# Substitutions in a minibinder against a Desulfovibrionaceae response regulator

The starting design is a helical minibinder of 70 residues, modelled with its first and third helices against a response regulator from Desulfovibrionaceae. This target protein is annotated with a CheY-like receiver domain and an AraC-type DNA-binding domain, although the sequence here may cover only one of them. All structures and binding outcomes below come from computation rather than experiment.

Target sequence: MNRPSVPADGAAPITSATPAAPAEGTMAPAAPPSSRRRRLLLAEDSESNRALVSLFLKNEPYDIAMAGTGREAVALFAAGPFDLVLMDMEMPEMDGCAATEAIRRLEAATGAAPTPVLMLSAHTFREYEERGRRAGCDGFLAKPINKATLVRILADLLAARPPAGPGRG

Starting design: MSIEMELVLEVAELLNAELTEKEIRRLERKLQKLLRKGIPPHEAVSEIARIVIKIAKRKKAERNGIHHHQ

In silico complex, binder last:
């Protein structure tokens, strides 16, 4: 008994899963601790992508340090502390996986707790995500970056972690 | 040389800071002072790394432009 009627094949693509244009409304994230702004480190070699992230987060209670290379990101991280790292996976010379591995080695060598690392990637293939996870990242965000998704993921990752110590800088 | 100082020198190398022997000795003395005071290793390394970043920025500016003596 072969029961399924054969649906007209042309209907299925309307299942909507269209990447939505960014909705206008901003979902308000969970508020961070009121006494201290969270410090983010952004590693991204594209000036336009750094500017975009800065714009998307301008109304959020974050201080953002910018690194244009993986090497600079690791050096700034060592000077820390940071509450979260946004790590572009695809940077020349030292890519985001190598930079994340270096960060994890610094944390291990000094006894510091792991800092959340969110990878930014133009590719969402399983192999890319496995590579990032092996390097020690805690999450992924696809490019082009969606503001609402960025704000929510940051809030979720930061809510699971107490604030880093006073950052002085 | 301590593990903490090795990490500081790795930061310097990542930034191409080209520290002089005099600068390295000063950084090492400051690092050891922090550790002797009981500052946790990650905080001590962090403080010295901030100094290395400032040195690197100053030396990069001197190489790239007309001298602005500060």
């Amino acid at each position: 008994m072969n029961r399924p009627s054969v649906p007209a094949d042309g209907a299925a693509p309307i299942t909507s899963a269209t990447p939505a244009a960014p909705a206008e409304g901003t979902m308000a994230p969970a508020a961070p601790p009121s006494s201290r702004r969270r410090r983010l480190l952004l590693a991204e070699d594209s000036e336009s992508n750094r500017a975009l992230v800065s714009l998307f987060l301008k109304n959020e209670p974050y201080d953002i340090a910018m690194a244009g290379t993986g090497r600079e990101a690791v050096a700034l991280f060592a000077a820390g502390p940071f509450d979260l790292v946004l790590m572009d996976m695809e940077m020349p010379e030292m890519d985001g996986c190598a930079a994340t591995e270096a960060i994890r080695r610094l944390e291990a060598a000094t006894g510091a707790a792991p800092t959340p690392v969110l990878m930014l990637s133009a590719h969402t293939f399983r192999e890319y995500e496995e590579r990032g996870r092996r390097a020690g990242c805690d999450g992924f965000l696809a490019k082009p970056i969606n503001k609402a998704t960025l704000v929510r993921i940051l809030a979720d990752l930061l809510a699971a972690r107490p604030p880093a110590g006073p950052g002085r800088g | 040389m301590s593990i903490e100082m090795e990490l500081v020198l790795e930061v310097a190398e990542l930034l191409n800071a080209e520290l002089t022997e005099k600068e390295i000795r000063r950084l090492e003395r400051k690092l050891q002072k922090l550790l002797r005071k009981g500052i946790p290793p990650h905080e001590a390394v962090s403080e010295i790394a901030r100094i290395v970043i400032k040195i690197a920025k100053r030396k990069k500016a001197e190489r790239n432009g007309i001298h602005h003596h500060q």

On binder helix 1, L7 lies against target L106 and A109, V11 and L15 cover target A75, and L14 rests on target R71 and V74. The backbone at binder E13 and L14 also hydrogen bonds to that arginine.

On binder helix 3, H42 meets target T110 and A112, A49 sits on target A78 and A79, and I53 contacts target L76. Binder S46 and R50 both lean on target A79 and hydrogen bond to its backbone, with R50 also reaching the backbone of target G80.

Each step modifies the current lead, initially the starting design, and is compared with it. Substitutions always refer to binder positions.

## Step 1: A49→K

With A49→K, affinity for the target will probably fall sharply. The original methyl group on helix 3 fits against target A78 and A79, whereas the lysine variant cannot be placed with confidence. Facing alanines suggest a close approach between the helices, with little room for a long side chain and nothing to offset its charge. The lead keeps A49.

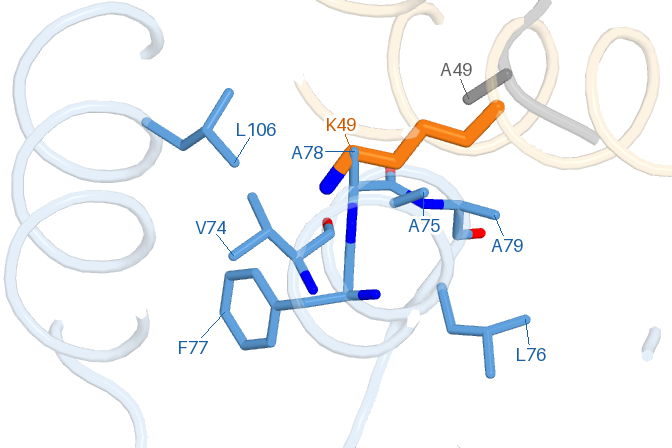
A49→K, overlaid on the earlier design's pose near target A75, A78 and A79, with the old side chain gray, the new one orange and target residues blue. The close-ups each come from a single predicted structure, whose polar contacts are dashed; the text counts only contacts that most of the models share.

## Step 2: L15→K

Predicted affinity for the L15→K variant drops steeply. Leucine at this end of helix 1 covers target A75, and no reliable binding arrangement emerges once it is replaced. Target E72 is nearby and could in principle pair with a lysine, but the result suggests that nonpolar cover for A75 matters more. The substitution is set aside.

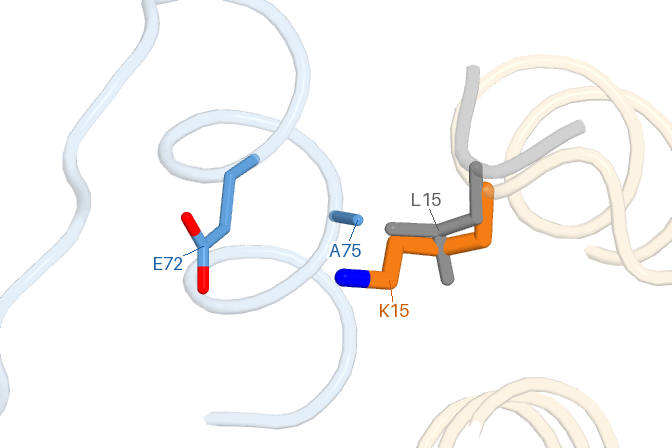
L15→K beside target E72 and A75.

## Step 3: S46→V

For S46→V, modelled binding becomes much weaker. The serine on helix 3 touches target A79 and hydrogen bonds to its backbone, while the valine variant has no well-defined position on the target. Valine removes the hydroxyl and adds a branch close to the main chain, so either the missing bond or crowding could be responsible. Serine stays.

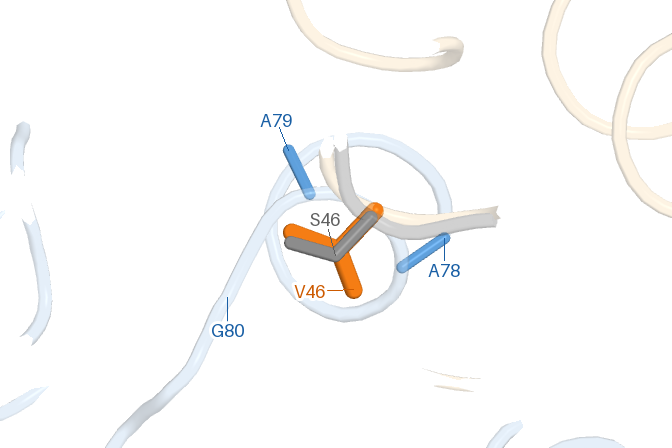
S46→V, overlaid on the earlier design's pose beside target A78, A79 and G80.

## Step 4: L7→Y

With L7→Y, the expected result is a large loss of affinity. Leucine on helix 1 sits against target L106 and A109, but with tyrosine the placement of the binder becomes uncertain. A long, rigid ring probably cannot fit this nonpolar patch without pushing the helices apart. The lead is unchanged.

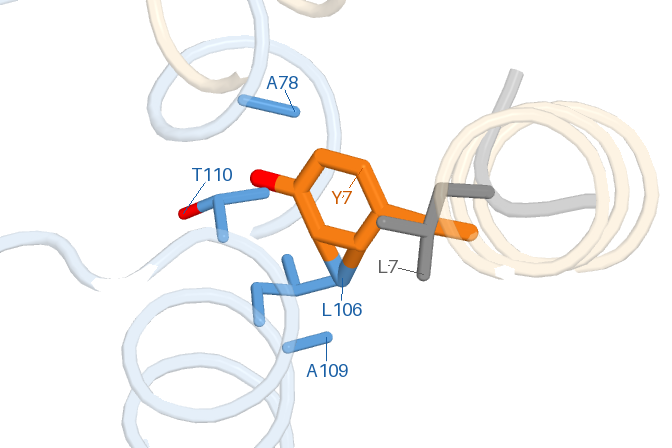
L7→Y near target L106, A109 and T110.

## Step 5: A49→V and R50→L

Predicted affinity for the variant carrying A49→V and R50→L is far lower, and no dependable complex is obtained. Valine adds bulk where alanine meets target A78 and A79. Leucine could still offer a nonpolar surface to A79, but it cannot make the arginine's hydrogen bonds to the target backbone at A79 and G80. Either change could account for the loss, and neither is adopted.

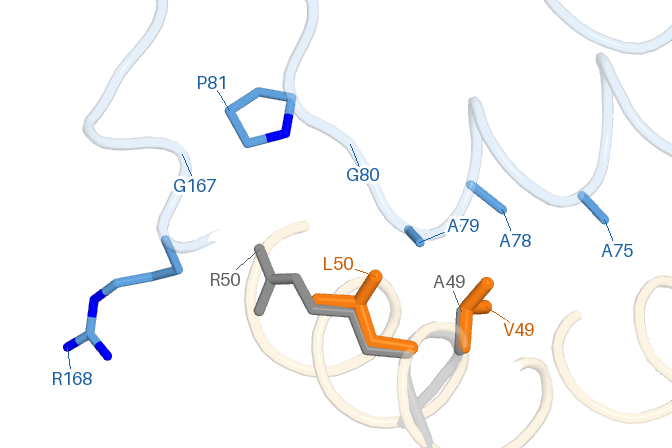
A49→V and R50→L, overlaid on the earlier design's pose near target A78, A79 and G80.

## Step 6: R50→K and I53→V

When R50→K is combined with I53→V, computed binding weakens. K50 still lies against target A79 but no longer hydrogen bonds to the backbone there or at G80. V53 keeps the isoleucine's contact with target L76.

Lysine preserves the positive charge, yet lacks the broad guanidinium group with which arginine can span neighbouring carbonyls. This makes position 50 the likelier source of the loss, although this step alone cannot separate the changes. The pair is not retained.

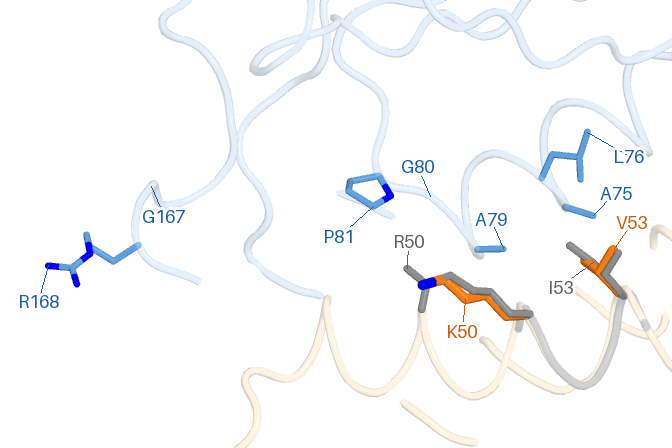
R50→K and I53→V near target L76, A79 and G80.

## Step 7: I53→V

With I53→V alone, affinity will probably increase. Valine, shorter by one carbon, still meets target L76. Elsewhere, binder S46 stops packing against target A79 but retains its hydrogen bond. The contacts offer no clear reason for the gain, though a smaller side chain may let helix 3 settle more comfortably.

This variant becomes the current lead. Its result also points to R50→K as the cause of the predicted decline in step 6.

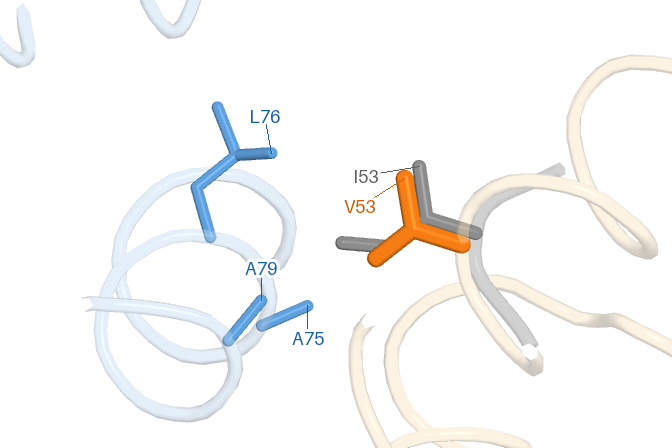
I53→V beside target A75, L76 and A79.

## Step 8: L14→F and A49→T

Predicted affinity for the L14→F and A49→T variant falls a long way, and the model finds no convincing docked position. In the lead, L14 lies on target R71 and V74 and bonds to R71 through its backbone, while A49 faces target A78 and A79. Both replacements are larger, and threonine also brings a hydroxyl to a nonpolar contact. Crowding on either helix is plausible, and the pair is discarded.

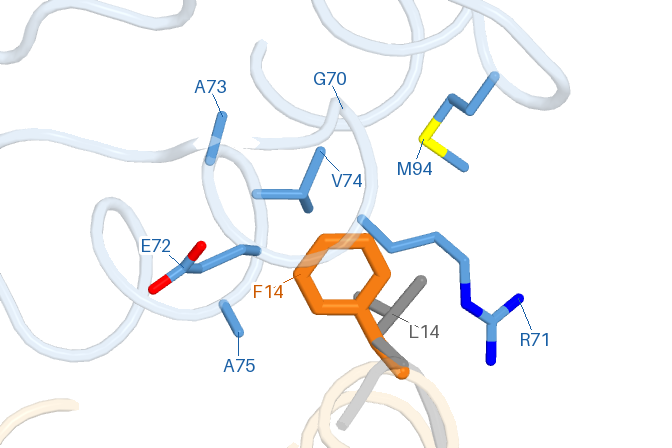
L14→F from the paired variant, overlaid on the earlier design's pose near target R71, V74, A75 and M94.

## Step 9: L15→Q and P41→Y

For L15→Q together with P41→Y, modelled binding deteriorates greatly, leaving no trustworthy pose. Glutamine puts a polar amide where leucine covers target A75, echoing the lysine of step 2. P41, near the beginning of helix 3, only grazes target T110, but exchanging it for tyrosine adds bulk and removes a constraint on the backbone. The effects cannot be separated, and the lead keeps both original residues.

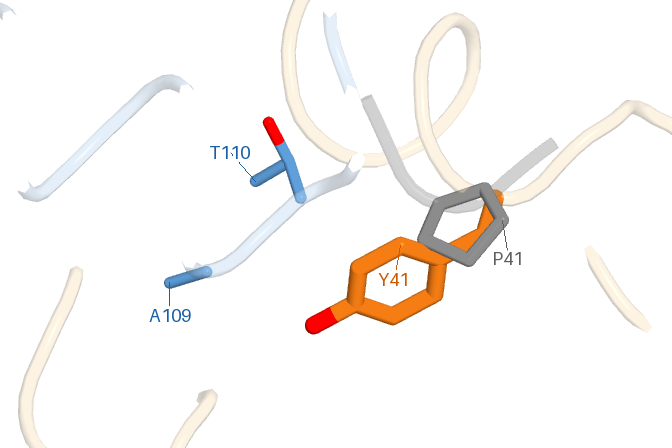
P41→Y from the paired variant, overlaid on the earlier design's pose near target A109 and T110.

## Step 10: L14→I

With L14→I, affinity is expected to decrease substantially. Isoleucine still touches target R71, but contacts A75 in place of V74. The hydrogen bonds to R71 from the binder backbone at positions 13 and 14 disappear.

Since leucine and isoleucine are isomers, the likely issue is shape. Branching next to the backbone may shift this end of helix 1 away from the geometry that receives the arginine. Leucine is retained.

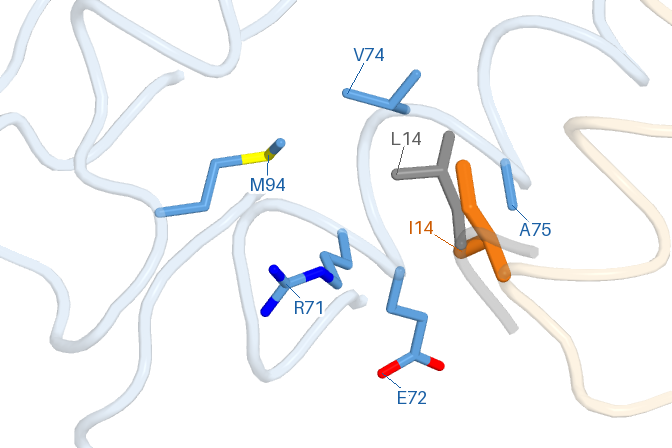
L14→I near target R71, V74 and A75.

## Step 11: L14→F

Predicted affinity for the single L14→F variant is much reduced. Leucine's packing on target R71 and V74 and its backbone bond to R71 give way to an uncertain placement of the whole binder. Phenylalanine is therefore enough to produce a loss like that in step 8, which leaves the effect of A49→T unknown. Taken with step 10, this suggests that the site needs leucine's particular shape as well as its hydrophobicity. The lead stands.

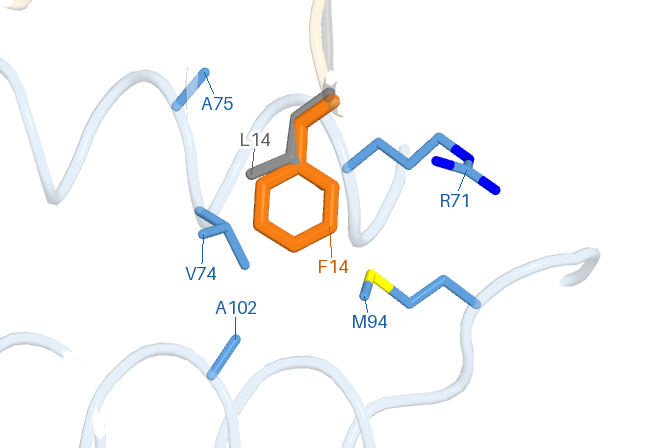
L14→F near target R71, V74, A75 and M94.

## Step 12: L7→A and S46→G

When L7→A accompanies S46→G, computed binding is far weaker. A7 only brushes target L106 and T110, where leucine rested firmly on L106 and A109. G46 makes glancing contact with target A78 and A79 and cannot supply the serine's hydrogen bond.

The changes spread across the interface. Binder I3 gains contact with target A109, and binder E10 forms a salt bridge with target R105. However, binder E13 loses its backbone bond to target R71, and binder V53 leaves target L76. Trimming both helices may let the binder shift, but neither substitution can be singled out, and neither is kept.

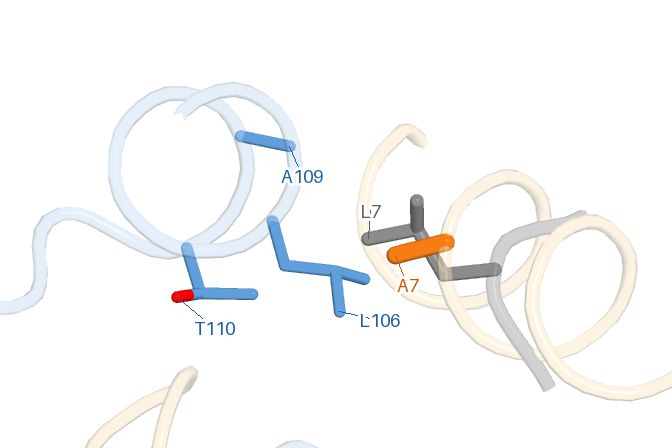
L7→A from the paired variant, near target L106, A109 and T110.

## Step 13: L7→V

With L7→V, affinity for the target will probably rise. Valine keeps the contact with target L106 and gives up the one with A109, so added contact does not explain the gain. Considered alongside tyrosine and, more tentatively, alanine, the result suggests a preference for a compact side chain that still reaches L106. The current lead now carries V7 and V53.

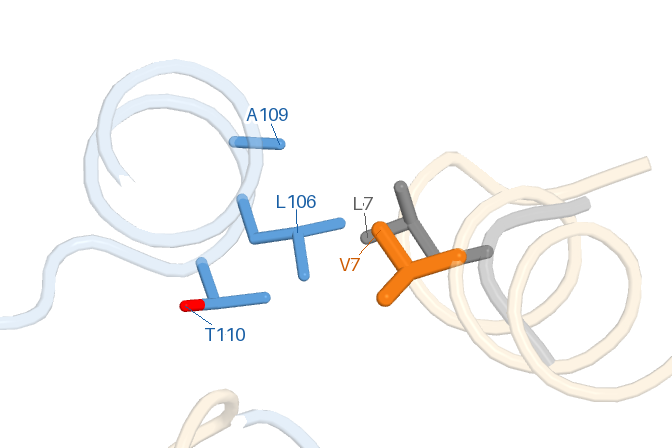
L7→V beside target L106, A109 and T110.

## Step 14: N16→L

Predicted affinity for the N16→L variant declines sharply. N16 lies in the loop after helix 1 and hydrogen bonds to target R71, whereas the leucine variant yields no credible arrangement of the complex. A hydrocarbon side chain cannot accept that bond and may also suit the loop's conformation less well. The substitution is dropped.

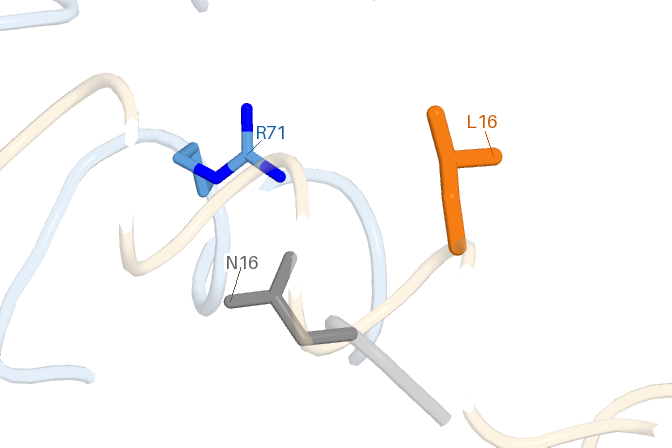
N16→L, overlaid on the earlier design's pose beside target R71.

## Step 15: N16→D and I48→V

For N16→D together with I48→V, modelled binding improves. Aspartate is close to asparagine in shape, and its negative charge turns the hydrogen bond with target R71 into a salt bridge. Position 48, on helix 3, makes no persistent target contact as either isoleucine or valine.

The salt bridge is the more apparent explanation and fits the result with leucine in step 14, but an indirect effect of V48 cannot be excluded. Both substitutions enter the current lead.

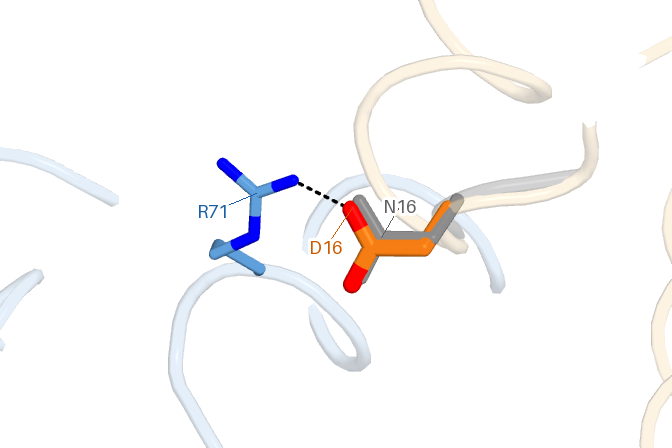
N16→D from the paired variant, beside target R71.

## Step 16: I3→N and H42→F

With I3→N and H42→F, a large decrease in affinity is expected. In the current lead, I3 near the start of helix 1 rests on target A109, which asparagine scarcely reaches. H42 lies against target T110 and A112 and shares a main-chain hydrogen bond with T110, while F42 keeps only the A112 contact.

Phenylalanine has the same backbone groups as histidine, so the missing bond suggests a local displacement. Both changes loosen the hold on the end of this target helix, and their separate contributions are unknown. Neither is carried forward.

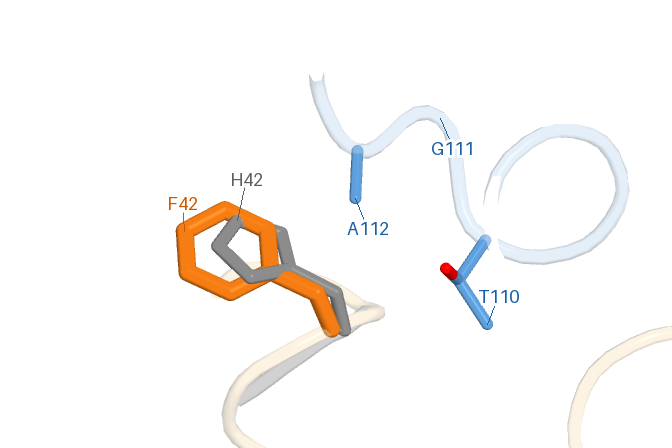
H42→F from the paired variant, near target T110, G111 and A112.

## Step 17: I3→V and V11→N

Predicted affinity for the I3→V and V11→N variant is far below that of the lead. V3 still contacts target A109 and N11 still contacts target A75, but binder L14 loses the contact it makes with A75 in the current lead. Placing an amide against a methyl group, with no evident hydrogen-bond partner, is probably the costlier change, although it is not tested alone. The lead retains I3 and V11.

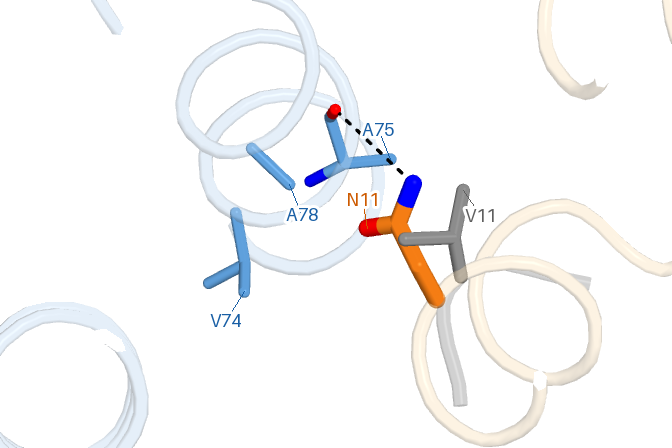
V11→N from the paired variant, near target V74, A75 and A78.

## Step 18: L14→I

When L14→I is made in the lead that now contains V7, D16 and V48, computed binding again becomes much weaker. Isoleucine keeps contact with target R71 and A75 but loses V74 and the backbone bond to R71. The salt bridge from binder D16 to R71 also breaks, as does the distant main-chain bond between binder H42 and target T110. These losses suggest that position 14 helps orient the entire binder. The lead keeps L14.

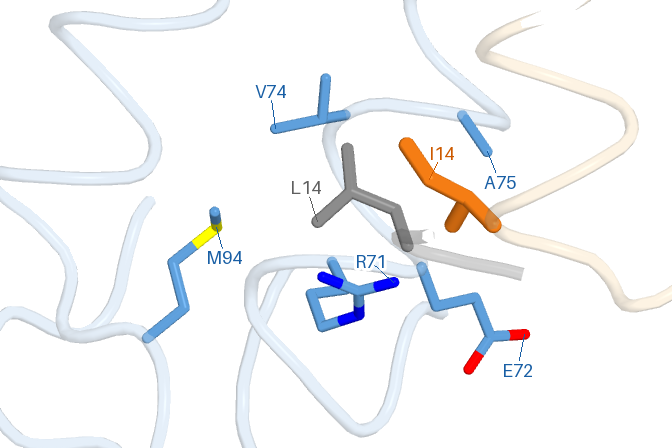
L14→I in the updated lead, near target R71, V74 and A75.

## The final design

The best design overall is the lead from step 15, carrying L7→V, N16→D, I48→V and I53→V. Its interface is modelled with confidence, and its predicted binding is far better than that of the starting design.

Final sequence: MSIEMEVVLEVAELLDAELTEKEIRRLERKLQKLLRKGIPPHEAVSEVARIVVKIAKRKKAERNGIHHHQ

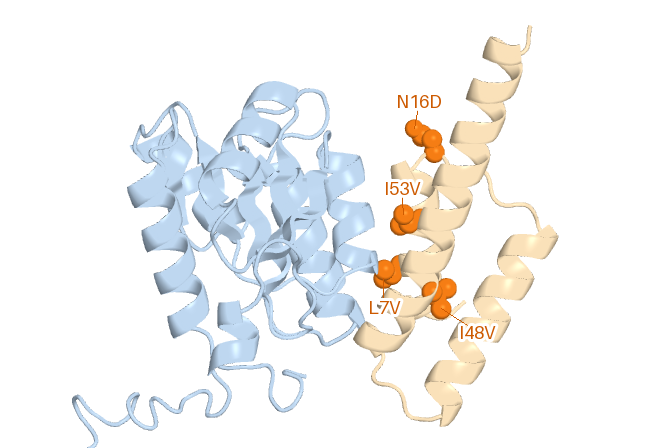
The final complex, with the target pale blue, the binder pale orange and the side chains that differ from the start shown as orange spheres.

## What the predictions favor at this site

The predictions favor small or medium nonpolar side chains over the target's alanine-rich helices. On binder helix 1, these are I3 against target A109, V7 against L106, and V11 and L15 against A75. On helix 3, they are V45 against target T110, A49 against A78 and A79, and V53 against L76. Valine is preferred to the larger starting residue at positions 7 and 53, while position 14 favors leucine over both isoleucine and phenylalanine.

Polar contacts border this patch. Target R71 is held by the binder backbone at positions 13 and 14 and by an acidic side chain at 16. The target backbone at A79 and G80 favors hydrogen-bond donors, with serine at binder position 46 and arginine, rather than lysine, at 50. Binder H42 engages target T110 and A112, and binder E10 pairs with target R105, although neither position is varied alone.

The predictions argue against aromatic rings at binder positions 7 and 14, lysine at 15 or 49, and nonpolar replacements at 16 or 46. Paired substitutions give weaker grounds for also avoiding polar residues at 3 and 11, phenylalanine at 42, and even modest extra bulk at 49.